Side chains at the interface of a minibinder and a DUF1285 protein

The target is a DUF1285 domain-containing protein from Pseudomonadota, possibly one domain of a longer chain.

Target sequence: MAIAADGTWYHEGVPIKRTELWQLFAGILRREGDSEFYLVTPVEKCRVKVVLHPLIIIDFSSSVGTDGPQLSASLNAGGCFPVSADYPLKPESRAGGAAYIELPHGLTALCSRSAWYRLVDMADEAHSIVSHGSRFFLA

Its site combines a helical stretch bearing L21, L24, F25 and I28, strand residues including L39, T41 and E44, and loops carrying H11, K17 and R18. The binder has 66 residues.

Starting binder: DPEKSEEQKEAERKAIEIIAAIIASGTVSLEGVIEILMPEELSDEQYKRLIKAIKKHLPSYFAWKL

In silico complex, binder last:
């Protein structure tokens, strides 16, 4: 099992075409203490080769709360996460200046091209994003 | 034949629920799950129904919070 840099899942060199299948597997994906990724069940653990990041941010939504801007990241595998100190955005130099978010279970998600452009349009002159009371630099 | 097709559809729905329950119990290996779910023989409607049934029967160790 492998996940390519563009987020495509492969089984024995064959792309998993059914979105719902690889999303099902994404729900059991974990980064372990050896920094390797595994599909984990009660009965087995299967290694997954991750080329860059295991997941993709497909969109951002924004609002304004009592503590200022609140940005939320939507993932290709489903679910949304607040861009915050618990789930920080960080620059990814290997992806030509894109950003990724840190997630539970040691997982990460890289901005899609469209999500990246949206994020850049929101950034200030210092190339940073303020969200949930914290500041995150995109470079 | 609509009546024959409807009986076939019901039998397929029941089979899908049984397969989903077996997968969700965690007694089938990940390779076994792939062998059941990778084939292209299922229609998009059958596939969506199978995934929905699996999610309905998921044990707590599957993390859907991502």
């Amino acid at each position: 099992m492998a996940i390519a840099a563009d987020g495509t899942w492969y089984h024995e060199g064959v792309p998993i075409k059914r979105t719902e299948l690889w999303q099902l597997f994404a729900g059991i994906l974990r980064r372990e203490g050896d920094s390797e990724f595994y599909l984990v069940t009660p009965v087995e653990k299967c290694r997954v080769k991750v080329v860059l990041h295991p997941l993709i941010i497909i969109d951002f939504s924004s609002s304004v709360g009592t503590d200022g801007p609140q940005l939320s990241a939507s993932l290709n595998a489903g679910g949304c996460f607040p861009v915050s100190a618990d789930y920080p955005l960080k620059p990814e130099s290997r992806a030509g200046g894109a950003a990724y978010i840190e997630l539970p279970h040691g997982l990460t998600a890289l901005c899609s091209r469209s999500a990246w452009y949206r994020l850049v349009d929101m950034a200030d002159e210092a190339h940073s994003i303020v969200s949930h009371g914290s500041r995150f630099f995109l470079a | 034949d609509p009546e024959k097709s409807e009986e076939q559809k019901e039998a397929e729905r029941k089979a899908i629920e049984i397969i989903a329950a077996i997968i969700a119990s965690g007694t089938v290996s990940l390779e076994g799950v792939i062998e059941i779910l990778m084939p292209e023989e299922l229609s998009d409607e059958q596939y969506k129904r199978l995934i929905k049934a699996i999610k309905k029967h998921l044990p707590s160790y599957f993390a859907w919070k991502l």

All structures and outcomes here are a structural model's predictions, plausible but untested by experiment. Each round mutates the current lead and is judged against it. Residues belong to the binder unless assigned to the target.

The opening round makes the loop mutation Y61M. The starting binder has no reliable docked position, so Y61 has no assignable partners. The variant is predicted to keep about the same affinity. It too remains unplaced, and the mutation is dropped.

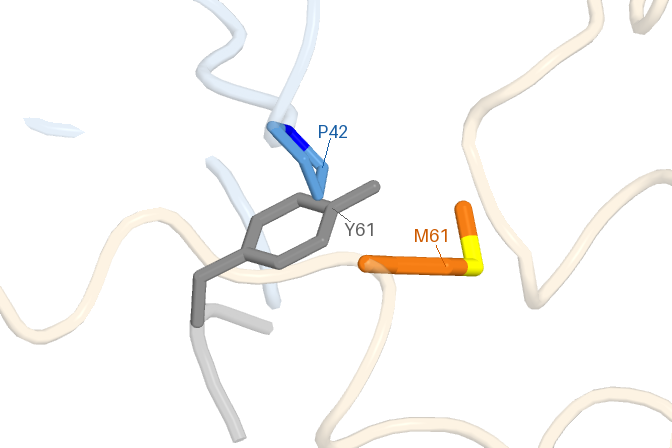
Y61M near target P42, with the old side chain in gray, the new in orange and target residues in blue. Only one of the repeated predictions is pictured each time, with dashes for its possible hydrogen bonds; the text counts only contacts that most of the models share.

Round 2 makes M38Y in helix 2, again without known contacts. After this mutation, the binder is predicted to bind more loosely. With neither version placed reliably, the cause is unclear.

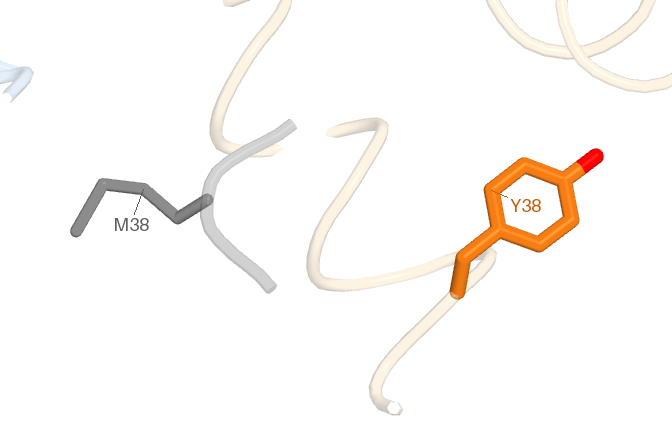
M38Y, with no target residue near enough to draw.

Round 3 combines the loop mutations S29P and F62Q with E31N in helix 2, all at positions without defined partners. Applied to the current lead, the set is predicted to be binding-neutral. P29 grazes target E44, N31 grazes target H11 and Q62 makes no lasting contact, apparently too little to help. None is kept.

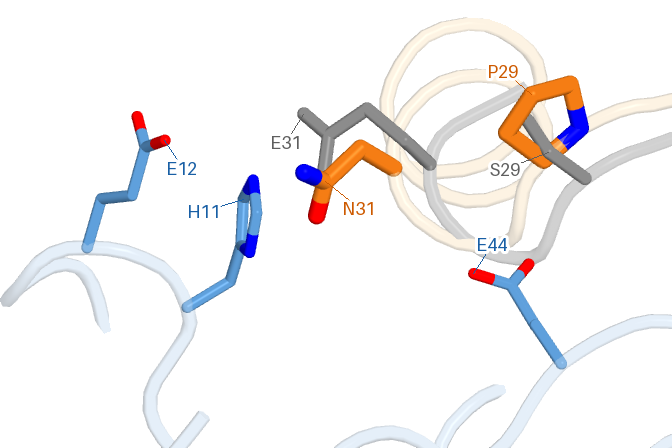
E31N and S29P with target H11, E12 and E44.

Round 4 reverses the charge of the still unplaced E31 with E31R. This appears inconsequential for predicted binding. The docking stays uncertain, and the glutamate remains.

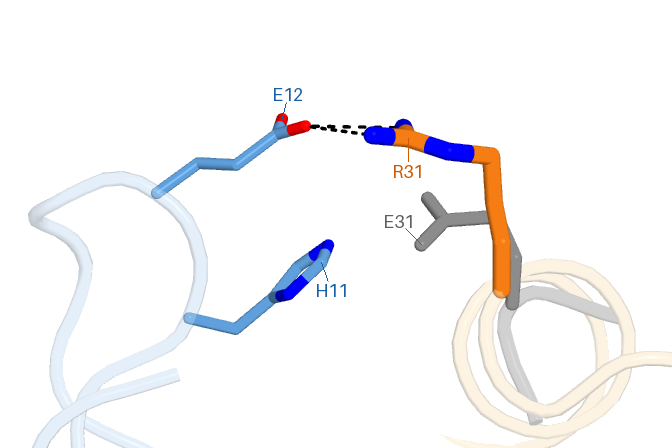
E31R with target H11 and E12.

Round 5 makes L30A in helix 2, S43R in a loop and Y47W in helix 3, none with established contacts. Predicted affinity turns out lower. No dependable complex emerges, and the loss cannot be assigned to one mutation.

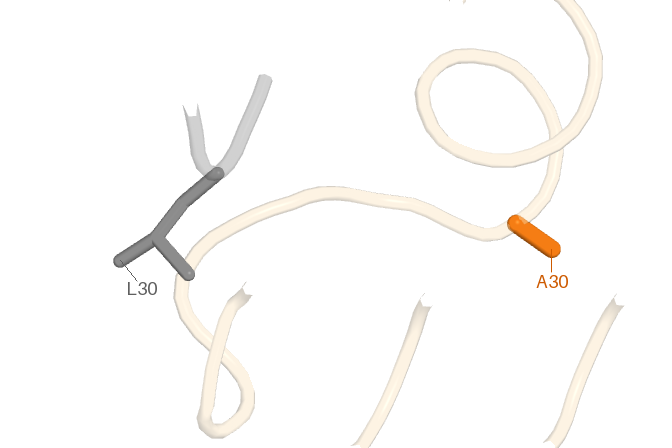
L30A, with no target residue in drawing range.

Round 6 joins A21K in helix 1 to the loop mutations Y61W and K65N, again without prior contacts. The computed verdict is an equivalent binder. W61 rests against target I28, T41 and P42 and makes a backbone hydrogen bond with target R30, while K21 and N65 find no steady partner. These contacts bring no net gain, and the set is dropped.

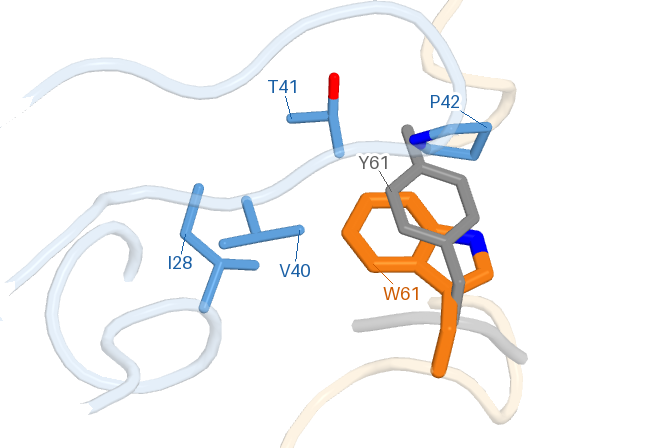
Y61W with target I28, V40, T41 and P42.

Round 7 makes L30R and L37E in helix 2 and the loop mutation F62W, with the old residues' partners undefined. The variant is predicted to lose affinity. It remains unplaced. Charging two leucine positions may remove useful nonpolar surface, but no mutation is isolated.

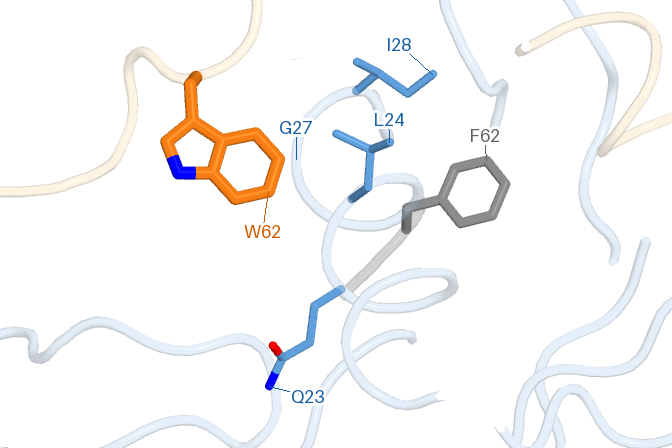
F62W with target Q23, L24, G27 and I28.

Round 8 makes I51F in helix 3, where the isoleucine has no assignable contact. After I51F, the binder is expected to bind far more tightly, and this variant becomes the current lead. The complex is now well defined, with F51 against target E20. The broad ring plausibly reaches the glutamate's nonpolar stem and helps seat the binder.

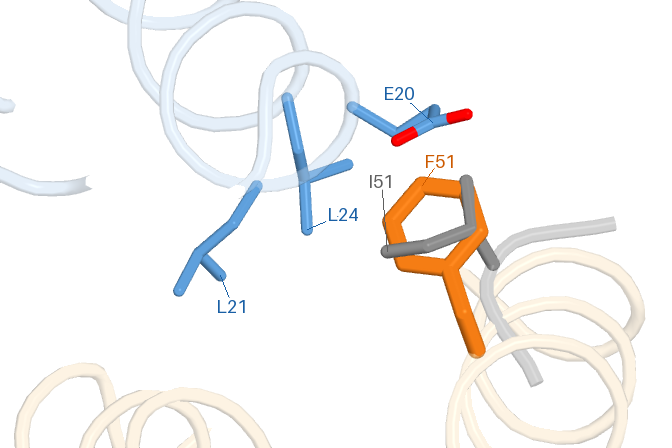
I51F with target E20, L21 and L24.

Round 9 makes F51V, replacing the ring that lies against target E20. The mutation strongly disfavors binding in the model. Reliable docking disappears. Valine and isoleucine are both short and branched, suggesting that hydrophobicity is insufficient here without reach or a flat face.

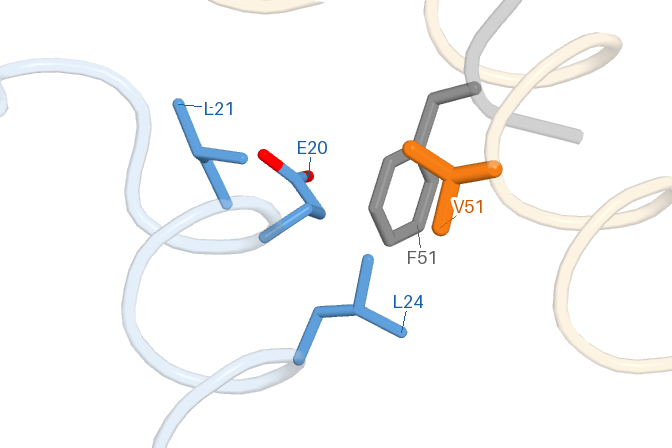
F51V with target E20, L21 and L24.

Round 10 makes E31D, shortening a residue that hydrogen-bonds to target H11 but sits near the like charge of target E12. The change appears inconsequential for predicted binding. D31 has no lasting contact and L30 loses its backbone hydrogen bond to target E44, while Y61 gains target I28. Lost bonds may be offset by that packing and reduced repulsion. E31 stays.

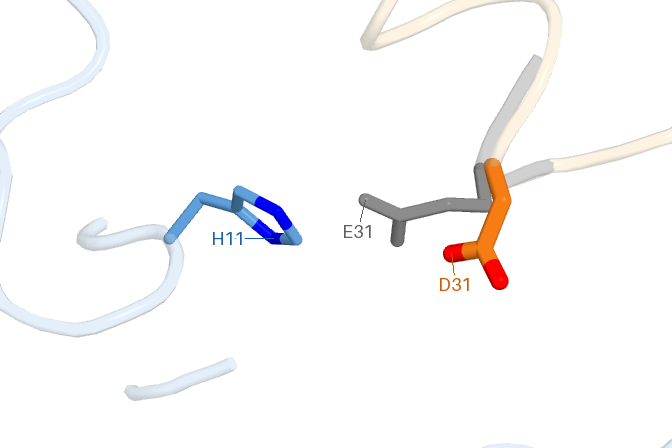
E31D with target H11.

Round 11 makes V33W in helix 2, where valine rests on target F25. Predicted affinity turns out much lower. W33 touches target L24, F25 and I28, and packing appears elsewhere, but E31 and Y47 lose hydrogen bonds to target H11 and E20, and M38 leaves target V14. The bulky indole probably disturbs the fit around it.

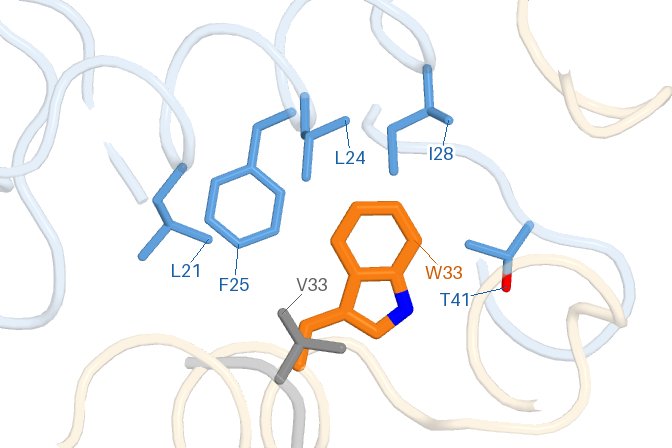
V33W with target L21, L24, F25, I28 and T41.

Round 12 makes W64Q in the C-terminal loop, where tryptophan lies against target G27. The computed verdict is an improved binder, which becomes the current lead. Q64 only brushes target G27, so added contact cannot explain the gain. A flexible polar residue may be easier to accommodate than a rigid indole.

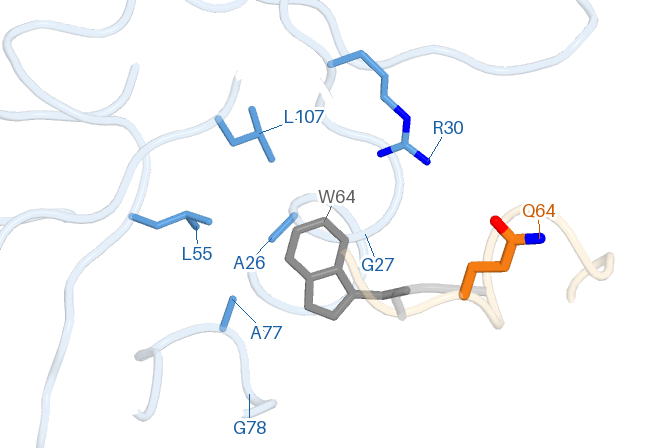
W64Q with target A26, G27, R30, L55, A77, G78 and L107.

Round 13 makes E35R at a helix 2 position with no persistent target contact. The variant is predicted to lose much of its affinity. R35 also finds no partner, and V33 gains packing on target F25, which leaves the loss unexplained by contacts.

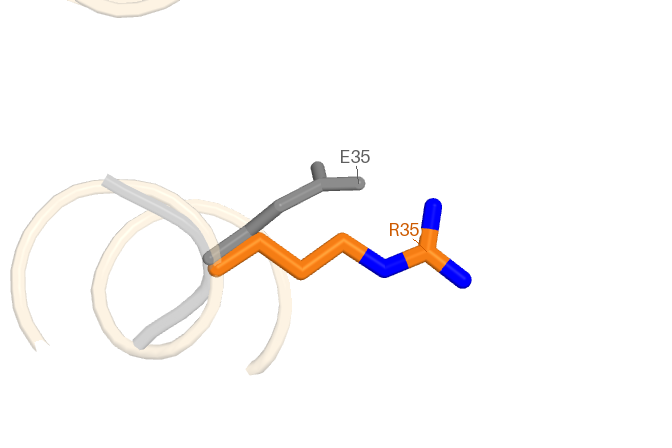
E35R, with no target residue close enough to show.

Round 14 makes K48R in helix 3, where lysine does not engage the target. Afterward, the binder is predicted to bind about as before. R48 keeps the charge and also lacks a partner, although Y47 loses its hydrogen bond to target E20. K48 is retained.

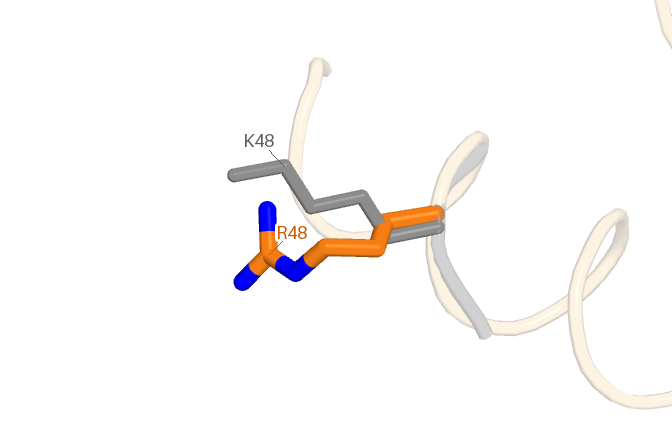
K48R, with no target residue near enough to draw.

Round 15 combines A11Q and I23R, at helix 1 positions without steady target contacts, with Q64R, where glutamine brushes target G27. Together they favor binding in the model, and all three enter the current lead. Q11 and R23 stay unengaged, while R64 approaches the like charge of target R30. The contacts do not explain the gain, and no single mutation can be credited.

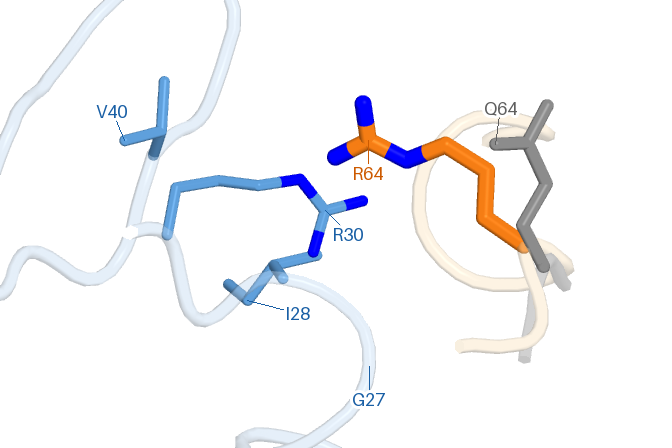
Q64R with target G27, I28, R30 and V40.

Round 16 makes I54Y in helix 3, where isoleucine has no stable target partner. This appears highly detrimental to predicted binding. Y54 skims target L24 and T41, and F51 gains target L24. However, L30 leaves target I28, E40 loses its salt bridge to target K17, and Y47 its hydrogen bond to the backbone of target L21. The larger side chain may wedge the surfaces out of alignment.

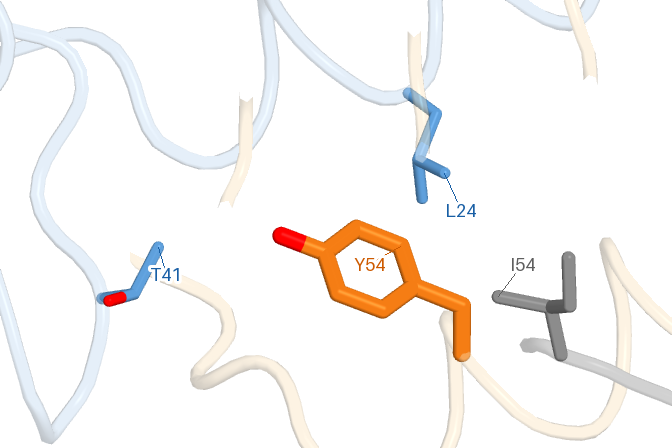
I54Y with target L24 and T41.

Round 17 repeats K48R on the current lead, where K48 is still unengaged. Predicted affinity turns out essentially unchanged. Arginine again finds no partner, suggesting that either basic residue serves, and lysine stays.

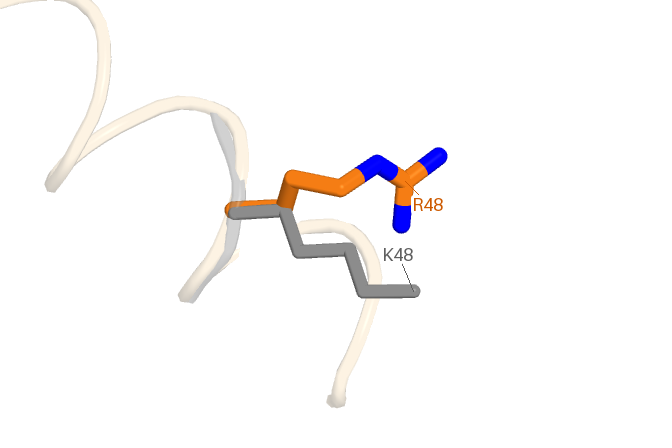
K48R, with no target residue in drawing range.

Round 18 makes F62E, replacing a loop ring that covers target L24 and I28. The computed verdict is a severely impaired binder. E62 holds no contact and the binder shifts. Despite new contacts elsewhere, D44 loses its salt bridge to target R18, Y47 its hydrogen bond to target E20, and Y61 its packing on target T41. A carboxylate is probably a poor cover for this nonpolar patch. The neutral set containing F62Q was tested before there was a settled interface to lose.

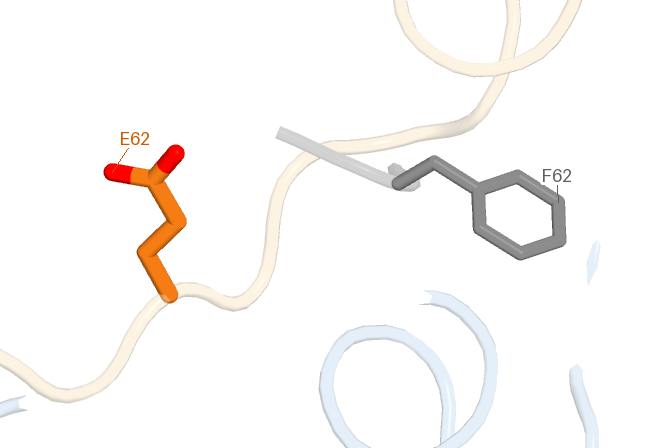
F62E, with no target residue close enough to show.

Round 19 makes Y61A, removing a ring that lies on target T41 and P42. The variant is predicted to lose affinity sharply. A61 merely grazes target I28, and the hydrogen bond from Y47 to target E20 disappears. A methyl group probably cannot span this surface. Methionine and tryptophan, tolerated earlier, are both larger, though they were tested only in the unsettled starting binder.

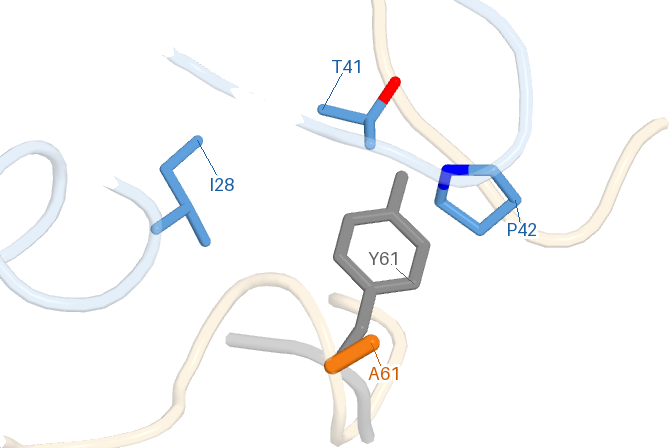
Y61A with target I28, T41 and P42.

The best design is the lead from round 15, carrying A11Q, I23R, I51F and W64R relative to the start. It has a confidently modelled interface and is predicted to bind far better than the starting binder.

Final binder: DPEKSEEQKEQERKAIEIIAAIRASGTVSLEGVIEILMPEELSDEQYKRLFKAIKKHLPSYFARKL

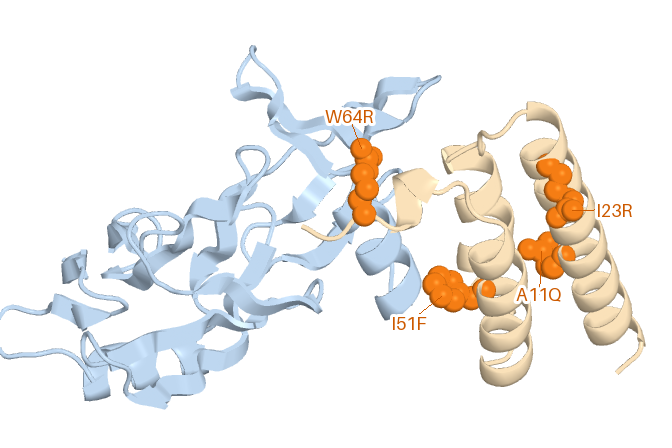
The final complex, with the target in pale blue, the binder in pale orange and side chains that differ from the start as orange spheres.

For this target, the predictions favor aromatic rings at three binder positions: F51 against target E20, Y61 on target T41 and P42, and F62 over target L24 and I28. Helix 2 supplies further nonpolar packing, with L30 on target F25, I28 and L39, I34 on target H11 and F25, L37 on target L21, and M38 on target V14 and I16. Acidic E40 and D44 pair with target K17 and R18, while Y47 hydrogen-bonds to target E20 and the backbone of target L21. These supporting roles rest on modelled contacts rather than isolated tests in the docked binder.

The predictions also favor a flexible polar residue over tryptophan at position 64, and tolerate aspartate at 31 and arginine at 48. They argue against small branched residues at 51, alanine at 61, glutamate at 62, arginine at 35, and bulky rings at 33 or 54, where new contacts come at the expense of existing ones.